Q: The target is the UPF0029 domain-containing protein of Phytophthora kernoviae: MAIIRRSGVKLGPGGLIRAYGAAAQEVLEQAEIIDKVPTQFLRVRTSFSYVDVVKRACEHFTAEFVSQEFTQDATFTLSVPVHNTTQFVDFVKTKSSGRVEVEEL

The starting nanobody, numbered sequentially along its chain, is: QVQLVESGGGLVRTGGSLRLSCAASGSTSGILLMKWYRQAPGLQREWIATIQNEERTNYASSVEGRFTGSRENEETVYLYLNNLEPEDTAVYYCEVILLKNGRSYWGQGTQVTVSS

Predicted complex (target, then binder):
Amino acid sequence: MAIIRRSGVKLGPGGLIRAYGAAAQEVLEQAEIIDKVPTQFLRVRTSFSYVDVVKRACEHFTAEFVSQEFTQDATFTLSVPVHNTTQFVDFVKTKSSGRVEVEEL
Amino acid sequence: QVQLVESGGGLVRTGGSLRLSCAASGSTSGILLMKWYRQAPGLQREWIATIQNEERTNYASSVEGRFTGSRENEETVYLYLNNLEPEDTAVYYCEVILLKNGRSYWGQGTQVTVSS
Repeated sequence: MAIIRRSGVKLGPGGLIRAYGAAAQEVLEQAEIIDKVPTQFLRVRTSFSYVDVVKRACEHFTAEFVSQEFTQDATFTLSVPVHNTTQFVDFVKTKSSGRVEVEEL
Repeated sequence: QVQLVESGGGLVRTGGSLRLSCAASGSTSGILLMKWYRQAPGLQREWIATIQNEERTNYASSVEGRFTGSRENEETVYLYLNNLEPEDTAVYYCEVILLKNGRSYWGQGTQVTVSS
């Protein structure tokens, strides 16, 4: 029995999951197809004041955190769907008055 | 820490071919992508290729169709330079972006010289 973990969602073992075996597999396969959309990596650098802006942008535009590093500021490596990249960048630039730096990798 | 070494440069005649390599060593912990740049004398550094994996390799239009990047393994990337022209003369640089922290590391470059 596999437990699928997403932020805030857990699927436990049990009879319900077993009863849905074929249906659950079909849903996972469709989720895999969605996860195969073309993506690109962005490096986002910001003061800690705008970390929440970056997190909200990730939620809005289906970006995922690949890595993060916190030193004097926050640096994120994100995987962003190619078709959302312009909107992602516009969102973080607008909400931070240009103080969030974005570099396409 | 991480060290990058480019190699494979040299002197070649117009129409010739070279294979450049970029090897990362040290505590890499995985490489997100490797990129190739070049810098001719008096010009700005020019991006020429990004190697993510077998399915995602991108090239600048100036080299597309002539240059091919491939990944030997997790720490080594090749750039095959074909049909070289004198305008391809430059120092070629590799950039590595680590998966762990997203940091960029650069080698010192390898010289490619294409003669008539």

A: All structures and binding outcomes here are computed predictions, not measurements.

Q: The first step makes L33F, Q52T, N101Y and S104V in the nanobody. Leu33 and Gln52 rest against the target's Phe41, and Ser104 hydrogen-bonds to its Arg43. How does the variant fare in prediction?

A: Far worse, with no reliable placement. Valine cannot make serine's hydrogen bond, though any of these substitutions could be responsible. The starting design remains the template, the best so far.

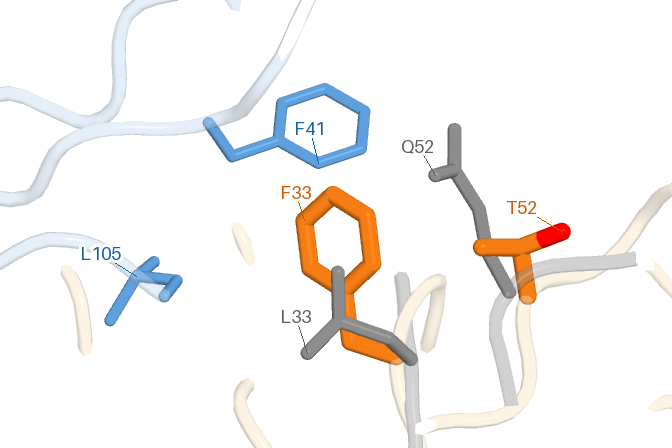
L33F and Q52T overlaid on the earlier pose near target Phe41 and Leu105, with old side chains gray, new ones orange and target residues blue. Throughout, dashed lines are the polar contacts of just the one model drawn; the text goes by what most predictions agree on, which may be fewer bonds.

Q: Next come G102A and R103E. Gly102's backbone hydrogen-bonds to target Arg43, and Arg103 forms a salt bridge with target Glu69. Is predicted binding worse?

A: Yes, worse, and the pose is uncertain. The reversed charge probably repels Glu69.

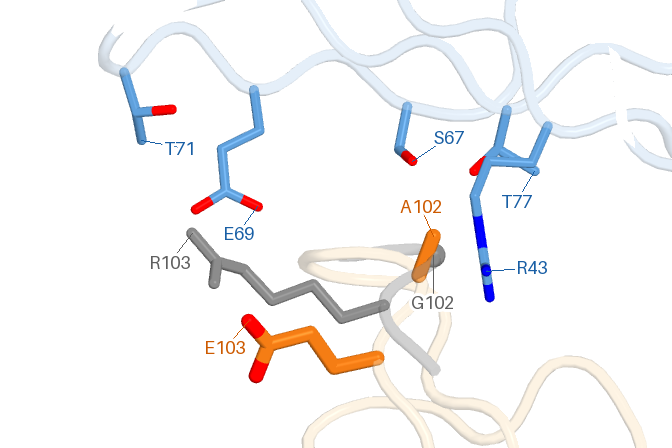
G102A and R103E near target Arg43 and Glu69.

Q: Take L33N and N101H. Leu33 contacts target Phe41 and Leu105, while Asn101 grazes the target. Does predicted binding match, exceed or fall short of the template's?

A: It falls far short, without a dependable pose. Polar asparagine may suit those hydrophobic partners poorly.

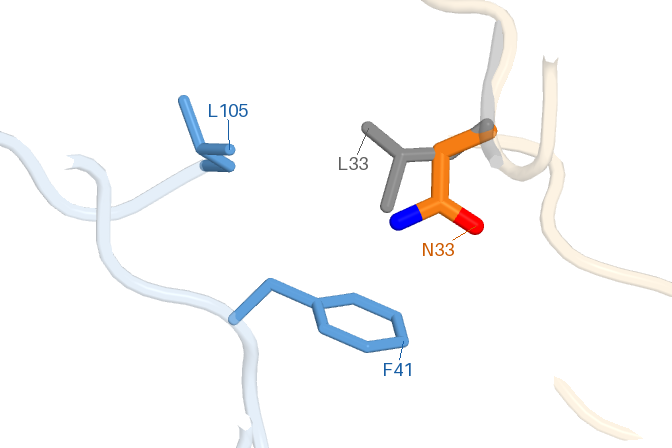
L33N overlaid on the earlier pose near target Phe41 and Leu105.

Q: How do L32M, L33S, K35N and S104L fare? Both original leucines touch target Phe41, Lys35 brushes the target's tail, and Ser104 bonds to its Arg43.

A: Far worse in prediction, with no settled pose. Losing both hydrophobic surface and a hydroxyl could explain it.

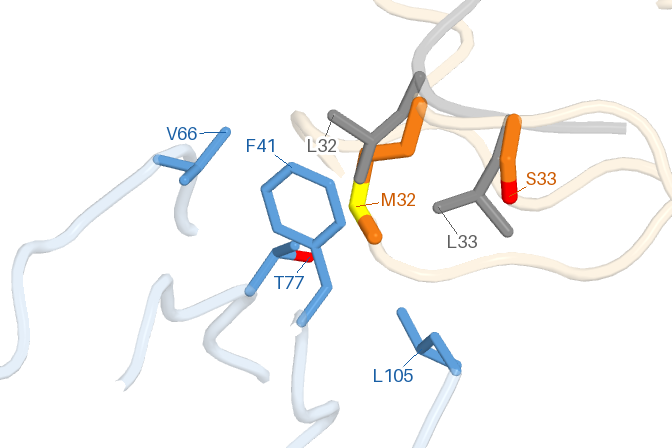
L32M and L33S overlaid on the earlier pose near target Phe41 and Leu105.

Q: K35P and R103Y replace the light contact with target Glu104 and Leu105 and the bridge to its Glu69. Is binding expected to weaken?

A: Yes, greatly, and placement is unreliable. Tyrosine lacks the positive charge, and proline may distort the nanobody's strand.

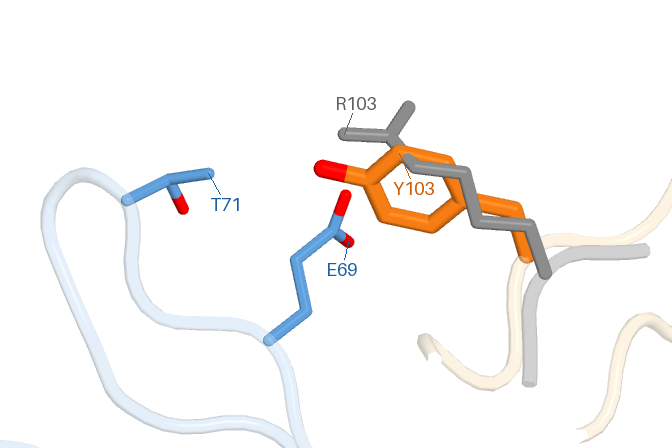
R103Y overlaid on the earlier pose near target Glu69 and Thr71.

Q: Now K100N and G102P in CDR3. Lys100 skims target Ser67, and Gly102 bonds to target Arg43. Where does predicted binding stand against the template?

A: It far exceeds it, making this the new template. Pro102 keeps the backbone bond and nestles against target Gln68, Glu69, Thr75 and Phe76. Asn100 stays marginal, and Leu99 loses its backbone bond to target Ser67. Proline plausibly adds surface and stiffens the loop, though its effect is not isolated.

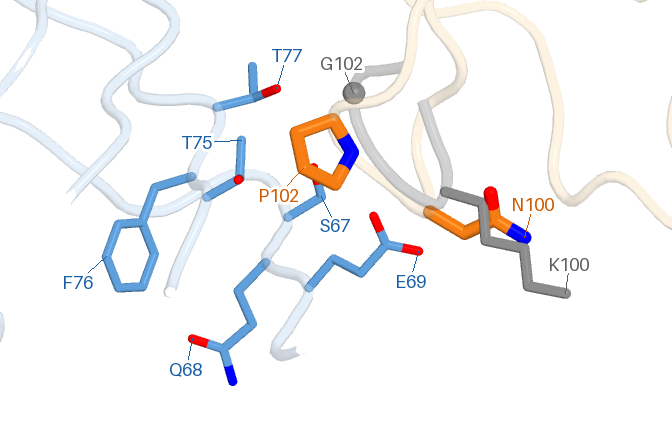
G102P and K100N near target Gln68, Glu69, Thr75 and Phe76.

Q: What of K35N and N100H? Lys35 now leans on target Leu105, and Asn100 grazes target Ser67 and Gln68.

A: They fare far worse, with no trustworthy predicted pose. Asparagine may be too short to reach Leu105.

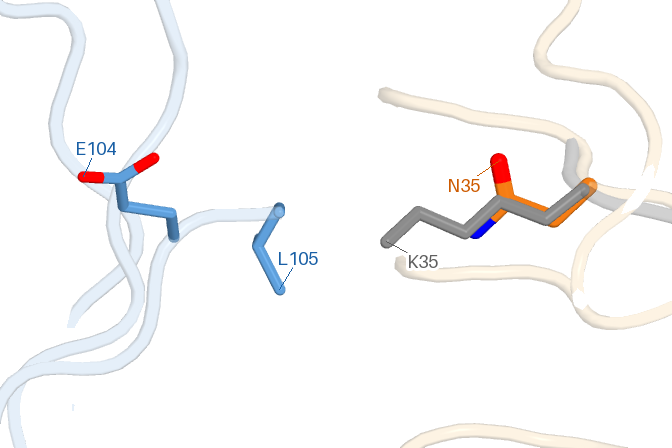
K35N overlaid on the earlier pose near target Glu104 and Leu105.

Q: Consider L32M, I97F, N100D and P102Q. Leu32 contacts target Phe41 and Val66, Ile97 and Asn100 touch lightly, and Pro102 sits against the target's strands. Is predicted binding worse?

A: Yes, far worse, and the pose is unresolved. Giving up proline's rigid ring is one possible cause.

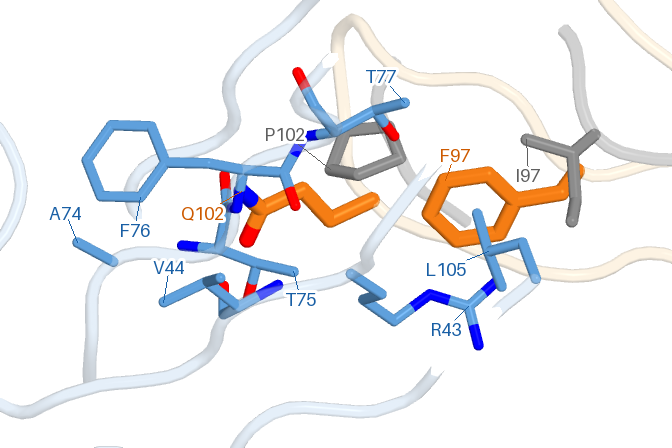
P102Q and I97F overlaid on the earlier pose near target Arg43 and Thr77.

Q: L32I and R103N alter the contacts with target Phe41, Val66 and Glu69. Does predicted binding hold, rise or fall?

A: It falls steeply, leaving no reliable pose. Asparagine cannot form the salt bridge, and isoleucine's different branching may also matter.

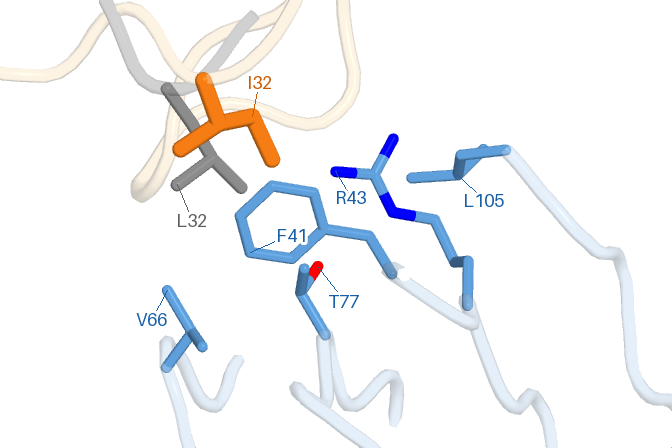
L32I near target Phe41 and Val66.

Q: How do N100L and P102H compare? Asn100 is peripheral, while Pro102 lies against target Gln68, Glu69, Thr75 and Phe76.

A: Far worse in prediction, with placement uncertain. Histidine may be too bulky for proline's spot.

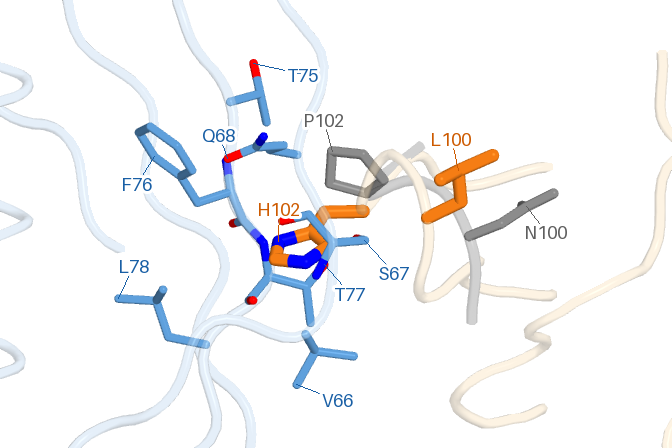
P102H and N100L overlaid on the earlier pose near target Gln68 and Thr75.

Q: This step combines L33V, T50S, N58R and L99A. Leu33 touches target Phe41, Leu99 brushes target Val66 and Ser67, and Thr50 and Asn58 lack steady contacts. Is predicted binding worse?

A: No, better, and this becomes the template. Arg58 forms a salt bridge with target Glu104 and bonds to the backbone of target Leu105. Val33 touches both Phe41 and Leu105, while Ser50 and Ala99 contribute little contact. Lys35 gains a bridge to target Glu103, and Gln52 and Arg56 gain hydrogen bonds. Positive charge facing the target's acidic tail likely helps, but credit cannot be assigned.

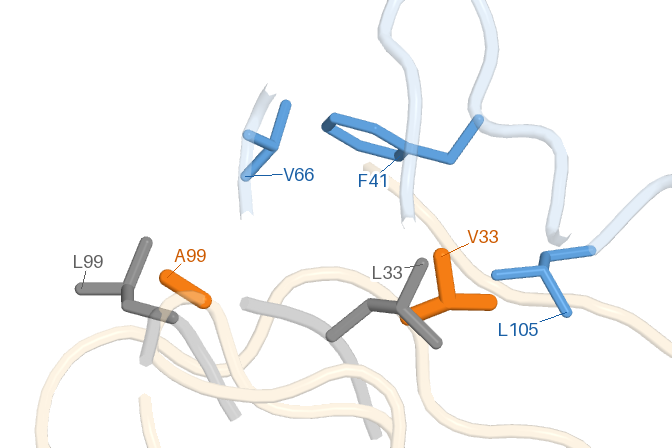
L33V and L99A near target Phe41, Val66 and Leu105.

Q: Next are V33Y, I97F, P102L and R103Q. Val33 and Ile97 contact target Leu105, and Pro102 and Arg103 meet its Glu69. Does predicted binding keep up with the template's?

A: It falls far short, with no dependable pose. Larger side chains may crowd the interface, and the Glu69 bridge cannot form.

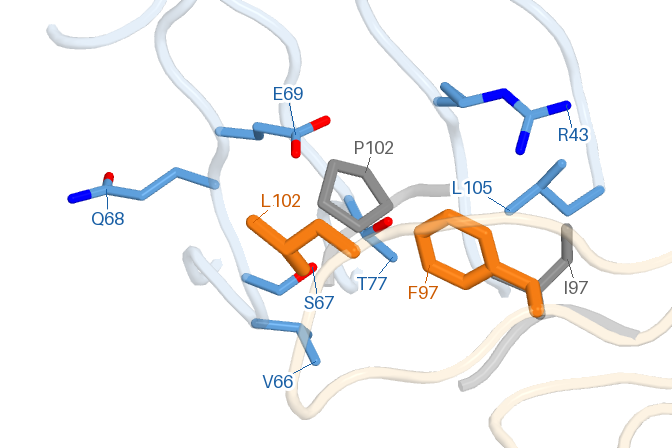
P102L and I97F overlaid on the earlier pose near target Arg43, Glu69 and Leu105.

Q: How do V33S, S50G, E95N and N101F fare? Val33 touches target Phe41 and Leu105, Glu95 bridges to target Arg43, and the others make glancing contacts.

A: Far worse in prediction, and the pose shifts. Ser33 keeps only Leu105, the other new residues make no steady contact, and Pro102 loses its bond to Arg43. Releasing Arg43 may unseat CDR3.

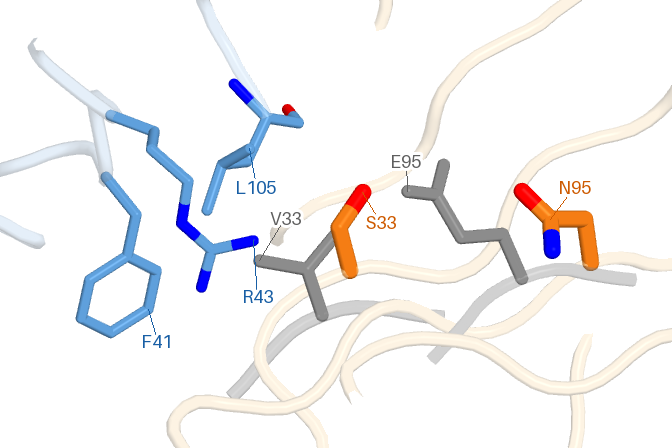
V33S and E95N near target Phe41, Arg43 and Leu105.

Q: With R58T and N100Y, the residues replaced hold target Glu104 and Leu105 and skim target Ser67, respectively. Is binding expected to suffer?

A: Yes, it is worse. Thr58 loses steady contact, Tyr100 still only skims Ser67, and Arg56 loses its own bridge to Glu104. The weakened grip on the tail is the likely cause.

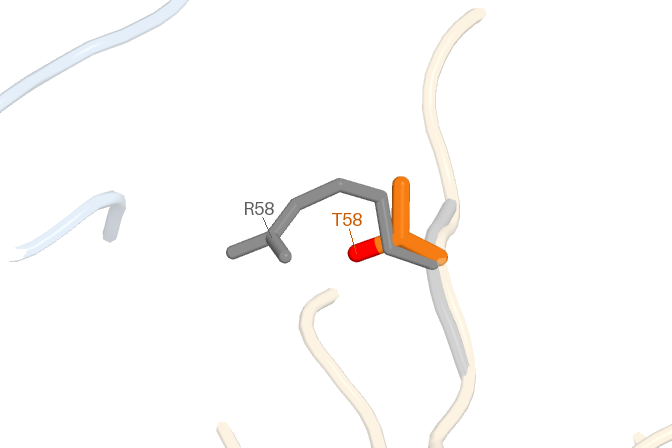
R58T with the old binder overlaid on the new pose and no target residue close enough to draw.

Q: Now R56L and P102F. Arg56 engages target Gln40, Val82 and Glu104, and Pro102 lies against target Gln68, Glu69 and Thr75. Does predicted binding match, exceed or trail the template's?

A: It trails badly. Leu56 still touches Gln40 and Val82 but loses the polar bonds. Phe102 keeps the backbone bond but contacts target Val66, Ser67 and Thr77 instead, and Glu95 loses its bridge to Arg43. The larger ring probably displaces the loop.

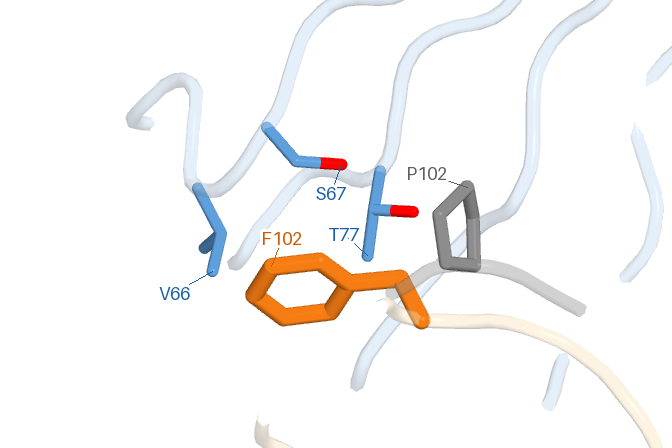
P102F near target Val66, Ser67 and Thr77, with the old binder overlaid on the new pose.

Q: How do L32K and R103K fare, given that Leu32 touches target Phe41 and Arg103 pairs with target Glu69?

A: Far worse in prediction, with no settled pose. Lysine brings charge to a hydrophobic contact at 32, and at 103 it may not reproduce arginine's geometry.

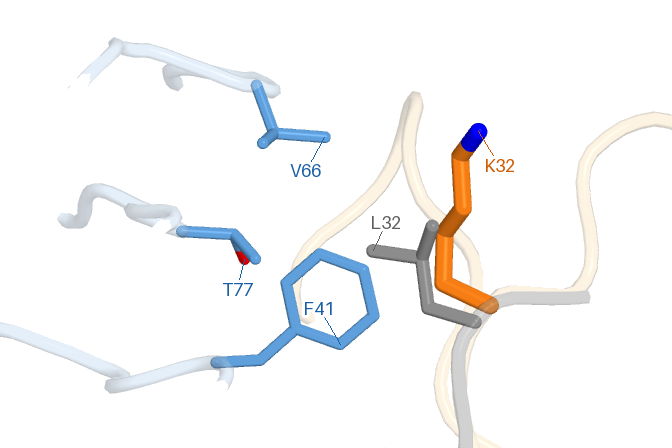
L32K near target Phe41 and Val66.

Q: S29F and E54D replace residues with no steady target contact. Is predicted binding worse?

A: No, better, so the template takes both. Neither new residue makes steady contact, and Arg56 loses its bridge to target Glu104. The contacts do not explain the gain.

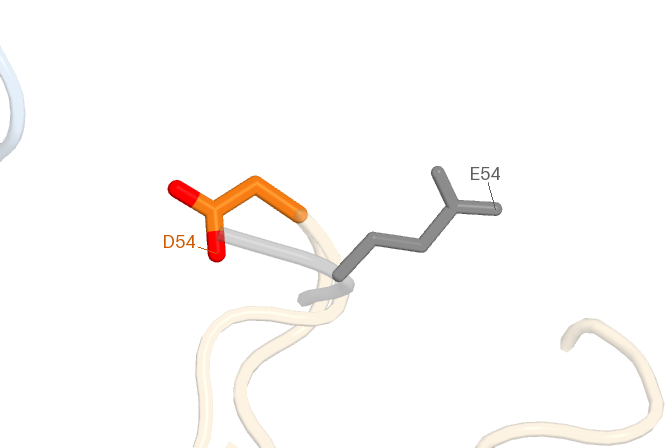
E54D with the old binder overlaid on the new pose and no target residue close enough to draw.

Q: Take L32V and R58V. Leu32 contacts target Phe41 and Val66, and Arg58 bonds to target Gln40, Glu104 and Leu105. Does predicted binding hold, rise or fall?

A: It falls sharply. Val32 keeps only Phe41, Val58 loses steady contact, and Gln52 loses its hold on target Thr39 and Phe41. Both valines seem too short, and Val58 lacks the charge.

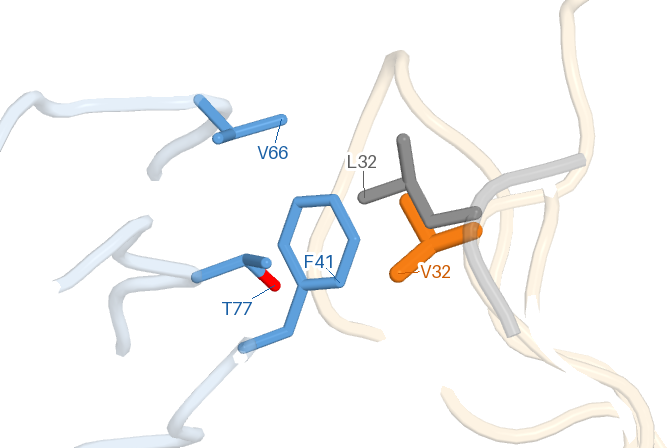
L32V near target Phe41 and Val66.

Q: Which design is best overall?

A: The one carrying S29F, L33V, T50S, E54D, N58R, L99A, K100N and G102P, predicted to bind far better than the start: QVQLVESGGGLVRTGGSLRLSCAASGSTFGILVMKWYRQAPGLQREWIASIQNDERTRYASSVEGRFTGSRENEETVYLYLNNLEPEDTAVYYCEVILANNPRSYWGQGTQVTVSS

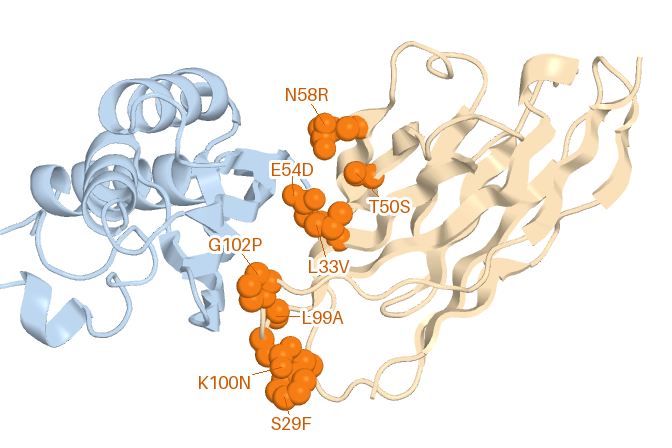
The final complex, target pale blue and binder pale orange, with changed side chains as orange spheres.

Q: What does this target want from a binder?

A: The predictions favor aliphatic side chains, Leu32, Val33 and Ile97, over the hydrophobic patch of target Phe41, Val66 and Leu105. Charges complement the surroundings: binder Lys35 pairs with target Glu103, Arg58 with Glu104, Arg103 with Glu69, and Glu95 with Arg43. Binder Gln52 hydrogen-bonds to the target's backbone, Ser104 bonds to its Arg43, and compact Pro102 fits against its strands.

The predictions disfavor aromatic or polar residues at binder position 33, bulkier ones at 97 and 102, and replacing Leu32, Lys35, Arg58 or Arg103. Because substitutions always came in groups, each single-position preference is an inference.